# Side-chain recognition between a minibinder and a YdhG-like protein

The target, a YdhG-like domain-containing protein from Mycoplasmatota: MNDVDLFLTELTPEAAARLSAILAHMRANHPELRDGLYYGMPAWRIGKYDFIAFSFHAAHYTLHTLDFDFLETIRARHPKAKFGKGSYRIKYQDEPASAELPMILDDLVRRMPLR

The starting binder, a 64-residue helical miniprotein: MAEFIRRTRAMIDEAERRADSGAARESIREFRSDFEAAVREGDDDEAIRVHFRLDAEHGDLLDQ

Structure prediction before any mutation:
């Protein structure tokens, strides 16, 4: 059992469902990227500025990245969602936002230069 | 978040210790200031952003 799998066992059911779906998608579609537990967060890191990380909270989970321009494109589609400069919050009850996440992850990985 | 904060503080301390220029030390101290401000305000998203930015800028100091 790797560190991310252990992290899953400590989440609430709704957070675990979201992380499980993210892991399944990333492992199936981006097998060249290794998931890990980076600074206590599930993450995929390709280079200094090229990473995807998730934090999980009581009512939402948050996508973290340094690709600030990409986050602005998401903001245009989700004007009511809460964004930080490098973060996008997804409420667990927002099923459409969670359903969109695989496409968002694919786009974000595509924007990263291969190393 | 408590573990993340603890690890980030350790990372900052080690990076400052390993810094080999005044410019690097000053930059790391600015990152520390920004990080601690975000923690004090309970702004977890900003604290995470500052952490990853610091790692991108100075993480090489932590490699062997």
């Amino acid at each position: 059992m790797n560190d991310v799998d252990l992290f899953l066992t400590e989440l609430t059911p709704e957070a675990a469902a979201r992380l499980s779906a993210i892991l399944a998608h990333m492992r199936a579609n981006h097998p060249e990227l290794r998931d890990g537990l980076y600074y206590g967060m599930p993450a995929w890191r390709i280079g200094k500025y090229d990473f995807i990380a998730f934090s999980f909270h009581a009512a939402h989970y948050t996508l973290h990245t340094l690709d600030f321009d990409f986050l602005e494109t998401i903001r245009a589609r989700h004007p009511k969602a809460k964004f930080g400069k490098g973060s996008y919050r997804i409420k667990y009850q927002d099923e459409p936002a969670s359903a969109e996440l695989p496409m968002i992850l694919d786009d974000l990985v595509r924007r990263m230069p291969l190393r | 978040m408590a573990e993340f904060i603890r690890r980030t503080r350790a990372m900052i301390d080690e990076a400052e210790r390993r810094a080999d220029s005044g410019a690097a030390r000053e930059s790391i101290r600015e990152f520390r200031s920004d990080f601690e401000a975000a923690v004090r305000e309970g702004d977890d998203d900003e604290a995470i952003r500052v952490h990853f930015r610091l790692d991108a800028e100075h993480g090489d100091l932590l490699d062997q």

The target's site consists mostly of strands and loops. The strands supply Y38, M41, R45, F51, A53, S55, H60, T62, H64, S87 and R89; the loops add Y39, K48, Y49, H57, L66, G84, K85 and G86; and a helix contributes F68.

All structures and binding outcomes here are computed predictions, with no experimental measurement behind them. Each mutant is compared with the template, the best design up to that point.

## R49->D

Binder R49 lies in helix 3. Its contacts cannot be assigned, because the starting design has no reliably modelled placement on the target. The aspartate mutant is predicted to bind more strongly and becomes the template.

D49 hydrogen-bonds to target H64, S87 and the backbone of G86, against which it also rests. A short carboxylate probably suits these closely spaced donors better than a long cation does.

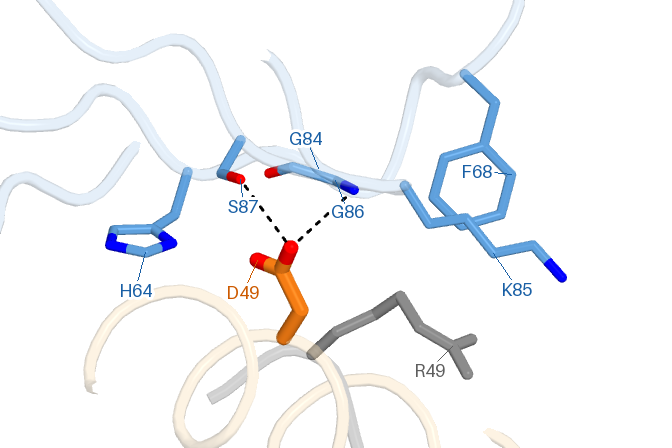
R49->D near target H64, G86 and S87, with the old side chain gray, the new one orange and target residues blue. Here and below, any dashes link polar atoms that lie close in one sampled model; the discussion ignores those that don't recur across predictions.

## I48->V

Binder I48, in helix 3, lies against target M41 and H64. Relative to the template, the valine mutant is expected to bind worse, so isoleucine stays.

The complex no longer has a dependable pose. Valine is only one methylene smaller, and no contacts are available to explain the result.

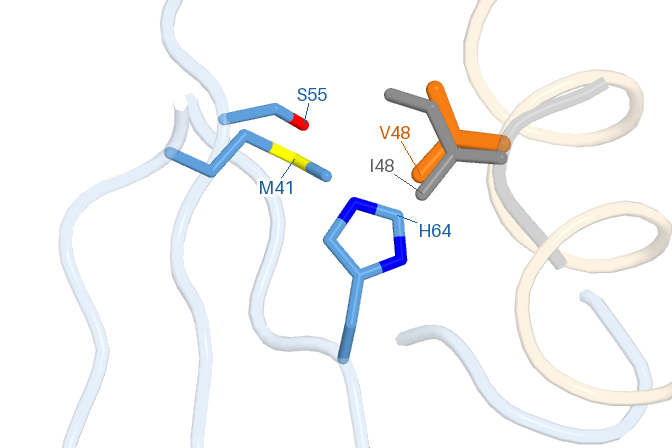
I48->V beside target M41, S55 and H64.

## Q64->N

Q64, the binder's terminal loop residue, makes no persistent contact with the target. With asparagine, predicted binding comes out about equal, and the template is unchanged.

N64 is just as detached, so the length of this amide probably matters little.

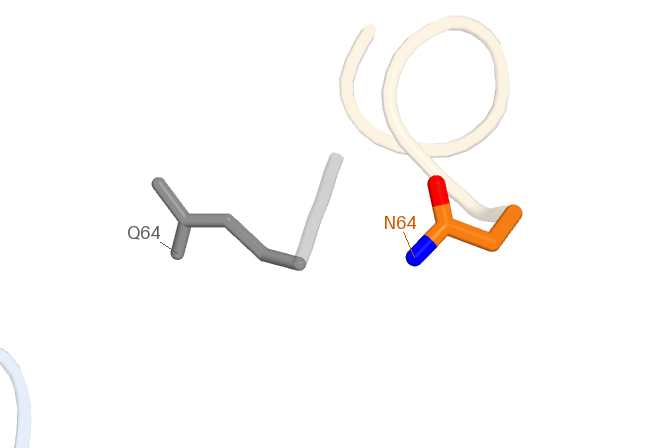
Q64->N, with the old binder overlaid on the new pose and no target residue near enough to draw.

## E57->Y

Binder E57, in helix 3, only grazes target Y49. Tyrosine moves computed binding in neither direction and is not adopted.

The ring finds no lasting partner. Binder D60 gains a hydrogen bond to target Y49 while the backbone of binder A56 loses one, and binder D55 loses its salt bridge to target K48. Gains and losses may roughly cancel.

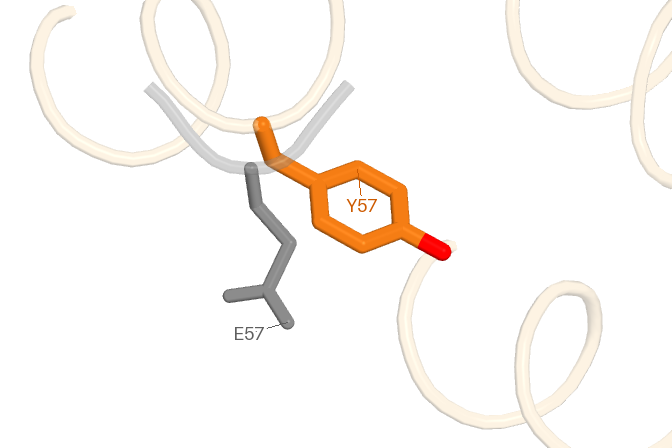
E57->Y, with no target residue near enough to draw.

## R53->A

Binder R53, in helix 3, leans on target F68 and K85, placing its positive charge near the lysine's. Set against the template, the alanine mutant proves inferior in predicted binding and is dropped.

A53 is out of touch with the target, and binder D49 loses its hydrogen bonds to target H64 and G86. Removing the repulsion apparently does not pay when no interaction replaces the arginine's packing.

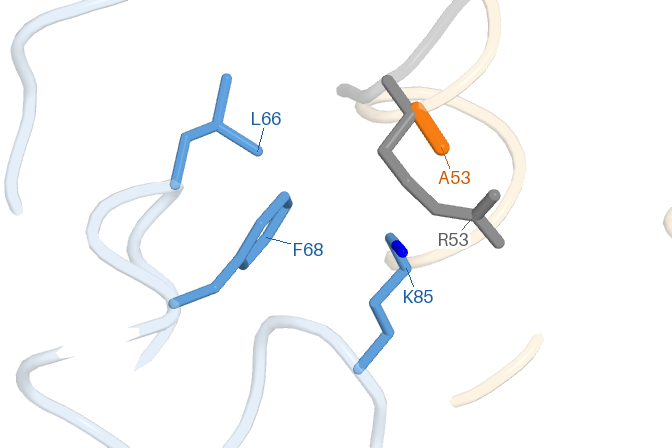
R53->A beside target L66, F68 and K85.

## I48->A

This substitution trims binder I48, the partner of target M41 and H64, to a methyl group. The mutant is predicted to bind as strongly as the template, which keeps its place.

A48 just brushes both residues. Binder F52 loses contact with target A53, while binder D45 gains a hydrogen bond to target S55. Since alanine is tolerated and valine is not, side-chain size alone cannot explain this position.

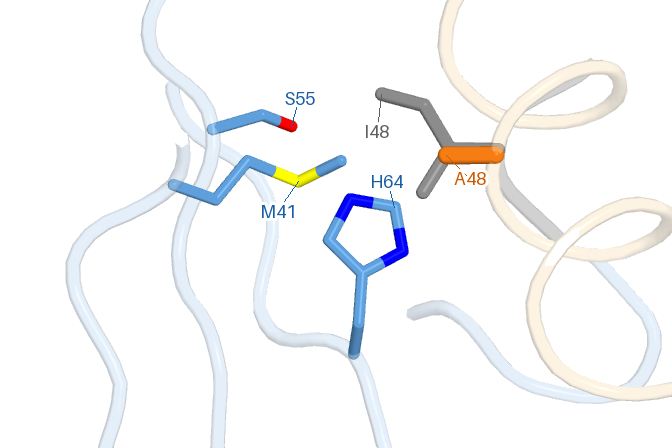
I48->A beside target M41, S55 and H64.

## I48->K

Here a flexible cation replaces binder I48 at the contact with target M41 and H64. Relative to the template, the model expects worse binding, and isoleucine is retained.

The lysine still lies along M41 but leaves H64, and binder D55 loses its hydrogen bond to target Y38. A charge beside methionine may be costly, although that leaves the valine result unexplained.

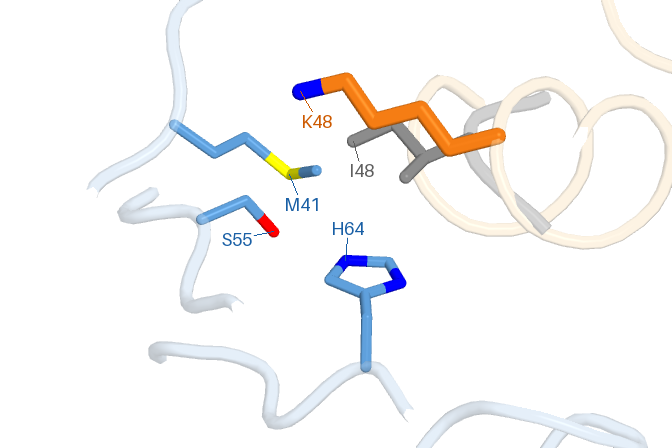
I48->K beside target M41, S55 and H64.

## D49->M

Binder D49 hydrogen-bonds to target H64, S87 and the G86 backbone. With methionine, predicted binding comes out weaker, so aspartate remains.

The mutant has no trustworthy pose, as was true with arginine here. A thioether is a poor hydrogen-bond acceptor and probably cannot stand in for the carboxylate.

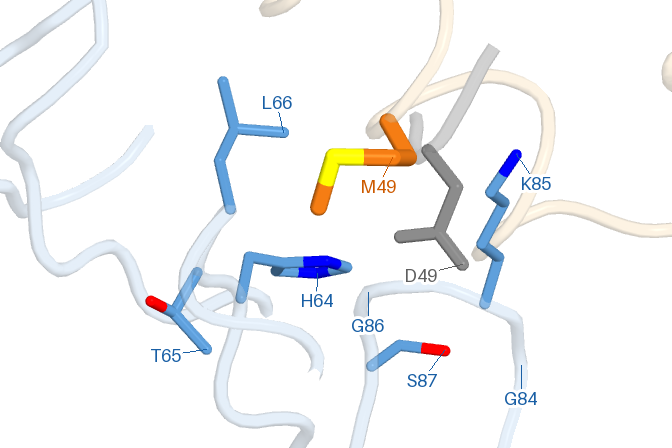
D49->M among target H64, L66, K85, G86 and S87.

## D45->Y

Binder D45, early in helix 3, hydrogen-bonds to target H57, H60 and T62 and forms a salt bridge with target R89. Tyrosine sends predicted binding downward and is discarded.

The model cannot place this mutant with confidence. A bulky neutral ring gives up the ion pair and is unlikely to fit among donors that surround a small carboxylate.

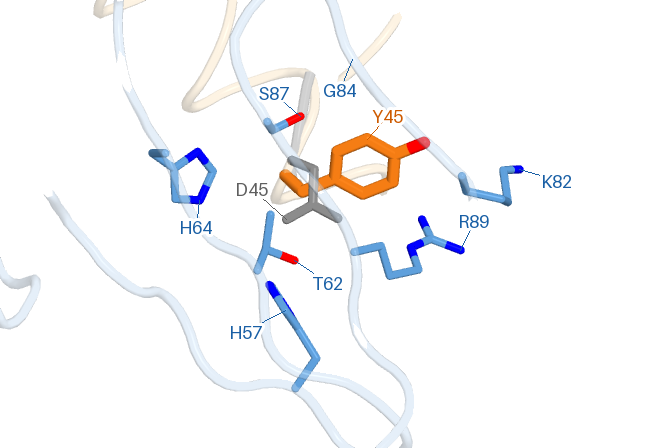
D45->Y among target H57, T62, H64 and R89.

## Q64->A

Binder Q64, which has no regular partner on the target, is shortened to alanine. In predicted binding the mutant is indistinguishable from the template, and glutamine stays.

A64 also remains unengaged. Binder D55 loses contact with target Y39 at no evident cost. As with asparagine, the terminal side chain seems to contribute little.

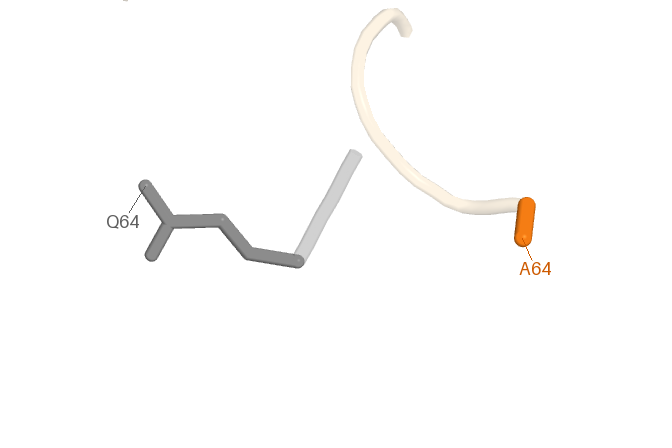
Q64->A, with the old binder overlaid on the new pose and no target residue near enough to draw.

## R53->E

This substitution reverses the charge of binder R53, which rests against target F68 and the like-charged K85. The mutant is predicted to bind more strongly and becomes the template, carrying R49->D/R53->E.

E53 forms a salt bridge with target K85. Nearby, binder A56 meets target K48, and binder E57 now hydrogen-bonds to target Y49. The likely lesson is that this position needs a productive partner: alanine merely removes the repulsion, whereas glutamate turns it into attraction.

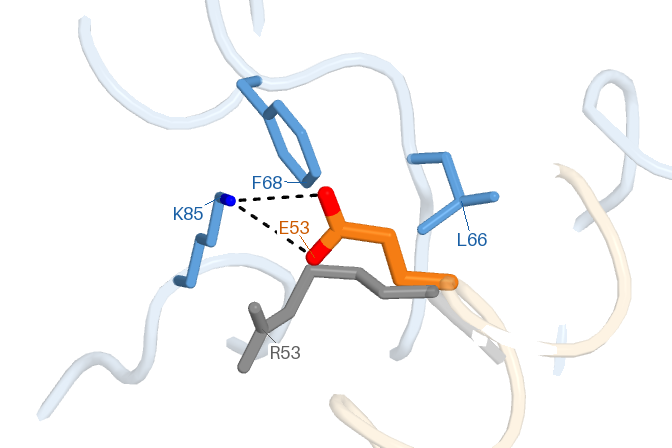
R53->E beside target L66, F68 and K85.

## D49->I

A branched hydrocarbon replaces binder D49, the hydrogen-bond partner of target H64, G86 and S87. Relative to the template, predicted binding is far worse, and aspartate is kept.

I49 nestles against target L66 and G86 but makes none of those hydrogen bonds. Nonpolar contact appears a poor exchange for them. Arginine, methionine and isoleucine all lack the compact acceptor that this spot seems to require.

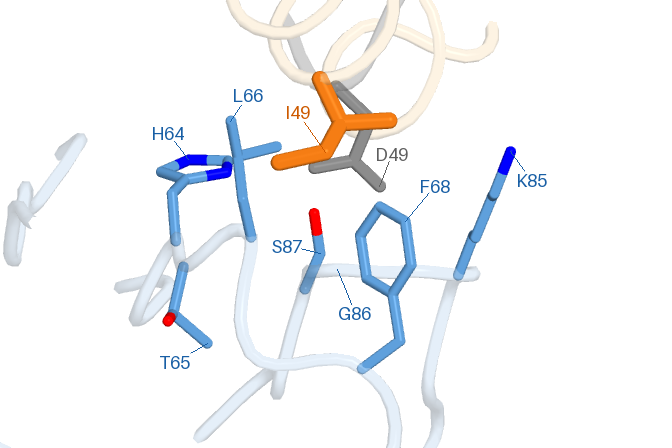
D49->I among target H64, L66, G86 and S87.

## E30->S

Binder E30 sits in helix 2 and does not consistently touch the target. With serine, computed binding comes out about equal, leaving the template as it is.

S30 makes no contact that persists either, so the lost charge probably lies outside the interface.

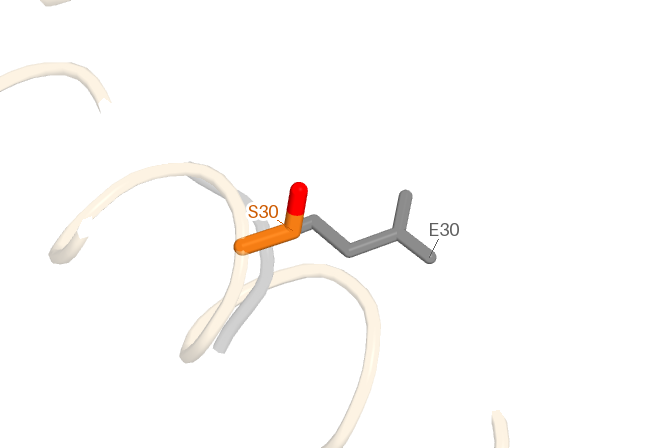
E30->S, with no target residue near enough to draw.

## E57->A

In the current template, binder E57 hydrogen-bonds to target Y49. Alanine shifts predicted binding downward and is not carried forward.

A57 loses hold of the tyrosine, and contacts of binder A56 with target K48 and of binder D55 with target Y39 also disappear. The earlier tyrosine substitution was neutral, but glutamate then only grazed Y49. The value of this side chain may therefore depend on its neighbours.

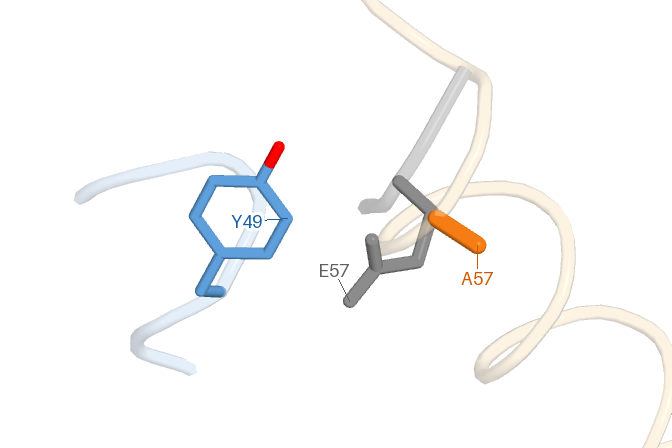
E57->A beside target Y49.

## A56->W

Binder A56, in helix 3, fits against target K48 and Y49. Set against the template, the tryptophan mutant is far inferior in predicted binding, and alanine stays.

W56 touches target Y49 and L66, and new contacts form at target Y39. However, binder D49 loses its hydrogen bonds to target H64 and G86, and binder F52 parts from target A53. The large indole probably displaces the helix from more valuable interactions.

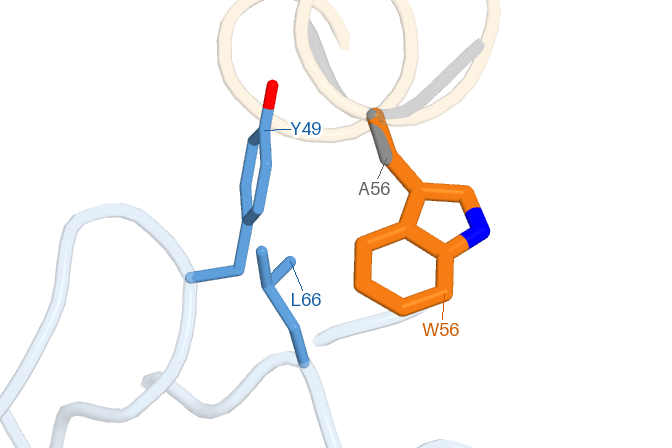
A56->W beside target Y49 and L66, with the old binder overlaid on the new pose.

## G59->S

Binder G59, late in helix 3, hydrogen-bonds through its backbone to target K48. The serine mutant is predicted to bind as strongly as the template and is not adopted.

S59 rests against K48 in place of that bond, apparently an even trade.

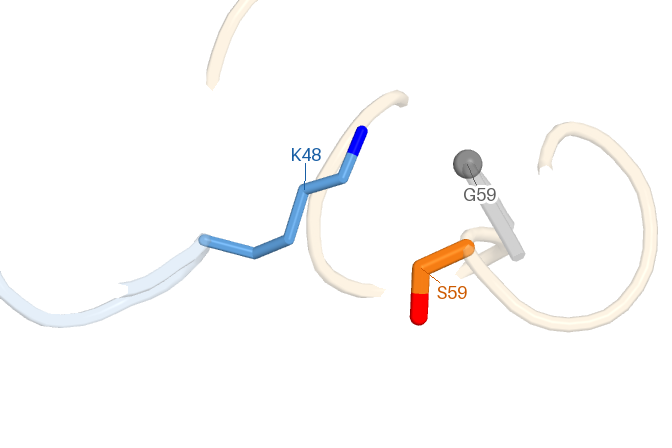
G59->S beside target K48.

## H51->F

Binder H51, in helix 3, lies against target Y39. Relative to the template, phenylalanine is predicted to bind far better, and this mutant takes over.

The new ring contacts both Y38 and Y39 of the target. Binder T8, in helix 1, gains side-chain and backbone hydrogen bonds to Y39, while binder D55 releases that residue. A larger, less polar ring probably complements the tyrosines better and may help position Y39 toward helix 1.

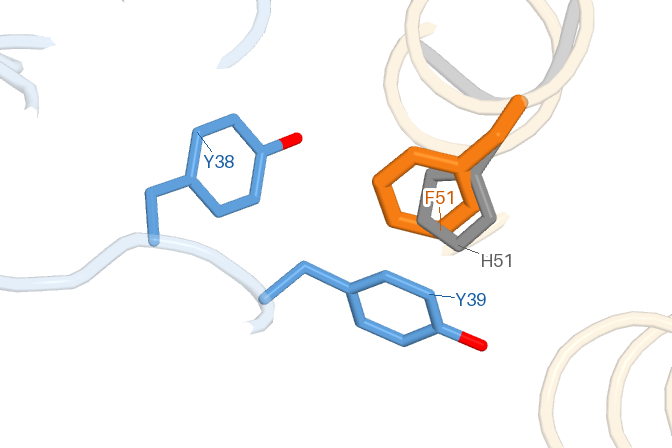
H51->F beside target Y38 and Y39.

## The resulting design

The best design combines R49->D/H51->F/R53->E. It has a confidently modelled interface and is predicted to bind far better than the starting binder.

Its sequence: MAEFIRRTRAMIDEAERRADSGAARESIREFRSDFEAAVREGDDDEAIDVFFELDAEHGDLLDQ

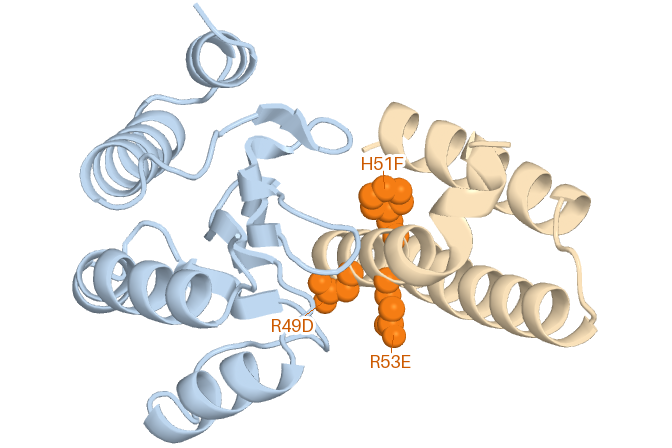
The final complex, with the target pale blue, the binder pale orange and the side chains that differ from the start as orange spheres.

## What the target wants

The predictions favor a binder whose helix 3 presents acids around an aromatic patch. Short carboxylates suit binder D45, facing target H57, H60, T62 and R89, and binder D49, facing target H64, G86 and S87. Binder E53 pairs with target K85, and binder E57 hydrogen-bonds to target Y49. Binder D43, D55 and D60 form modelled salt bridges with target R89, R45 and K48, respectively, though none was varied.

Phenylalanine is favored at binder position 51, against target Y38 and Y39, with binder F4, R7 and T8 also meeting Y39. Binder F52, likewise never varied, contacts target Y38, M41, F51, A53 and H64. Binder position 48 accepts isoleucine or alanine, and position 56 appears to need a small residue.

On the binder, the predictions argue against bulky or nonpolar replacements at 45 and 49, arginine at 49 or 53, alanine at 53 or 57, valine or lysine at 48, and tryptophan at 56. The substitutions tried at 30, 59 and 64 make little computed difference.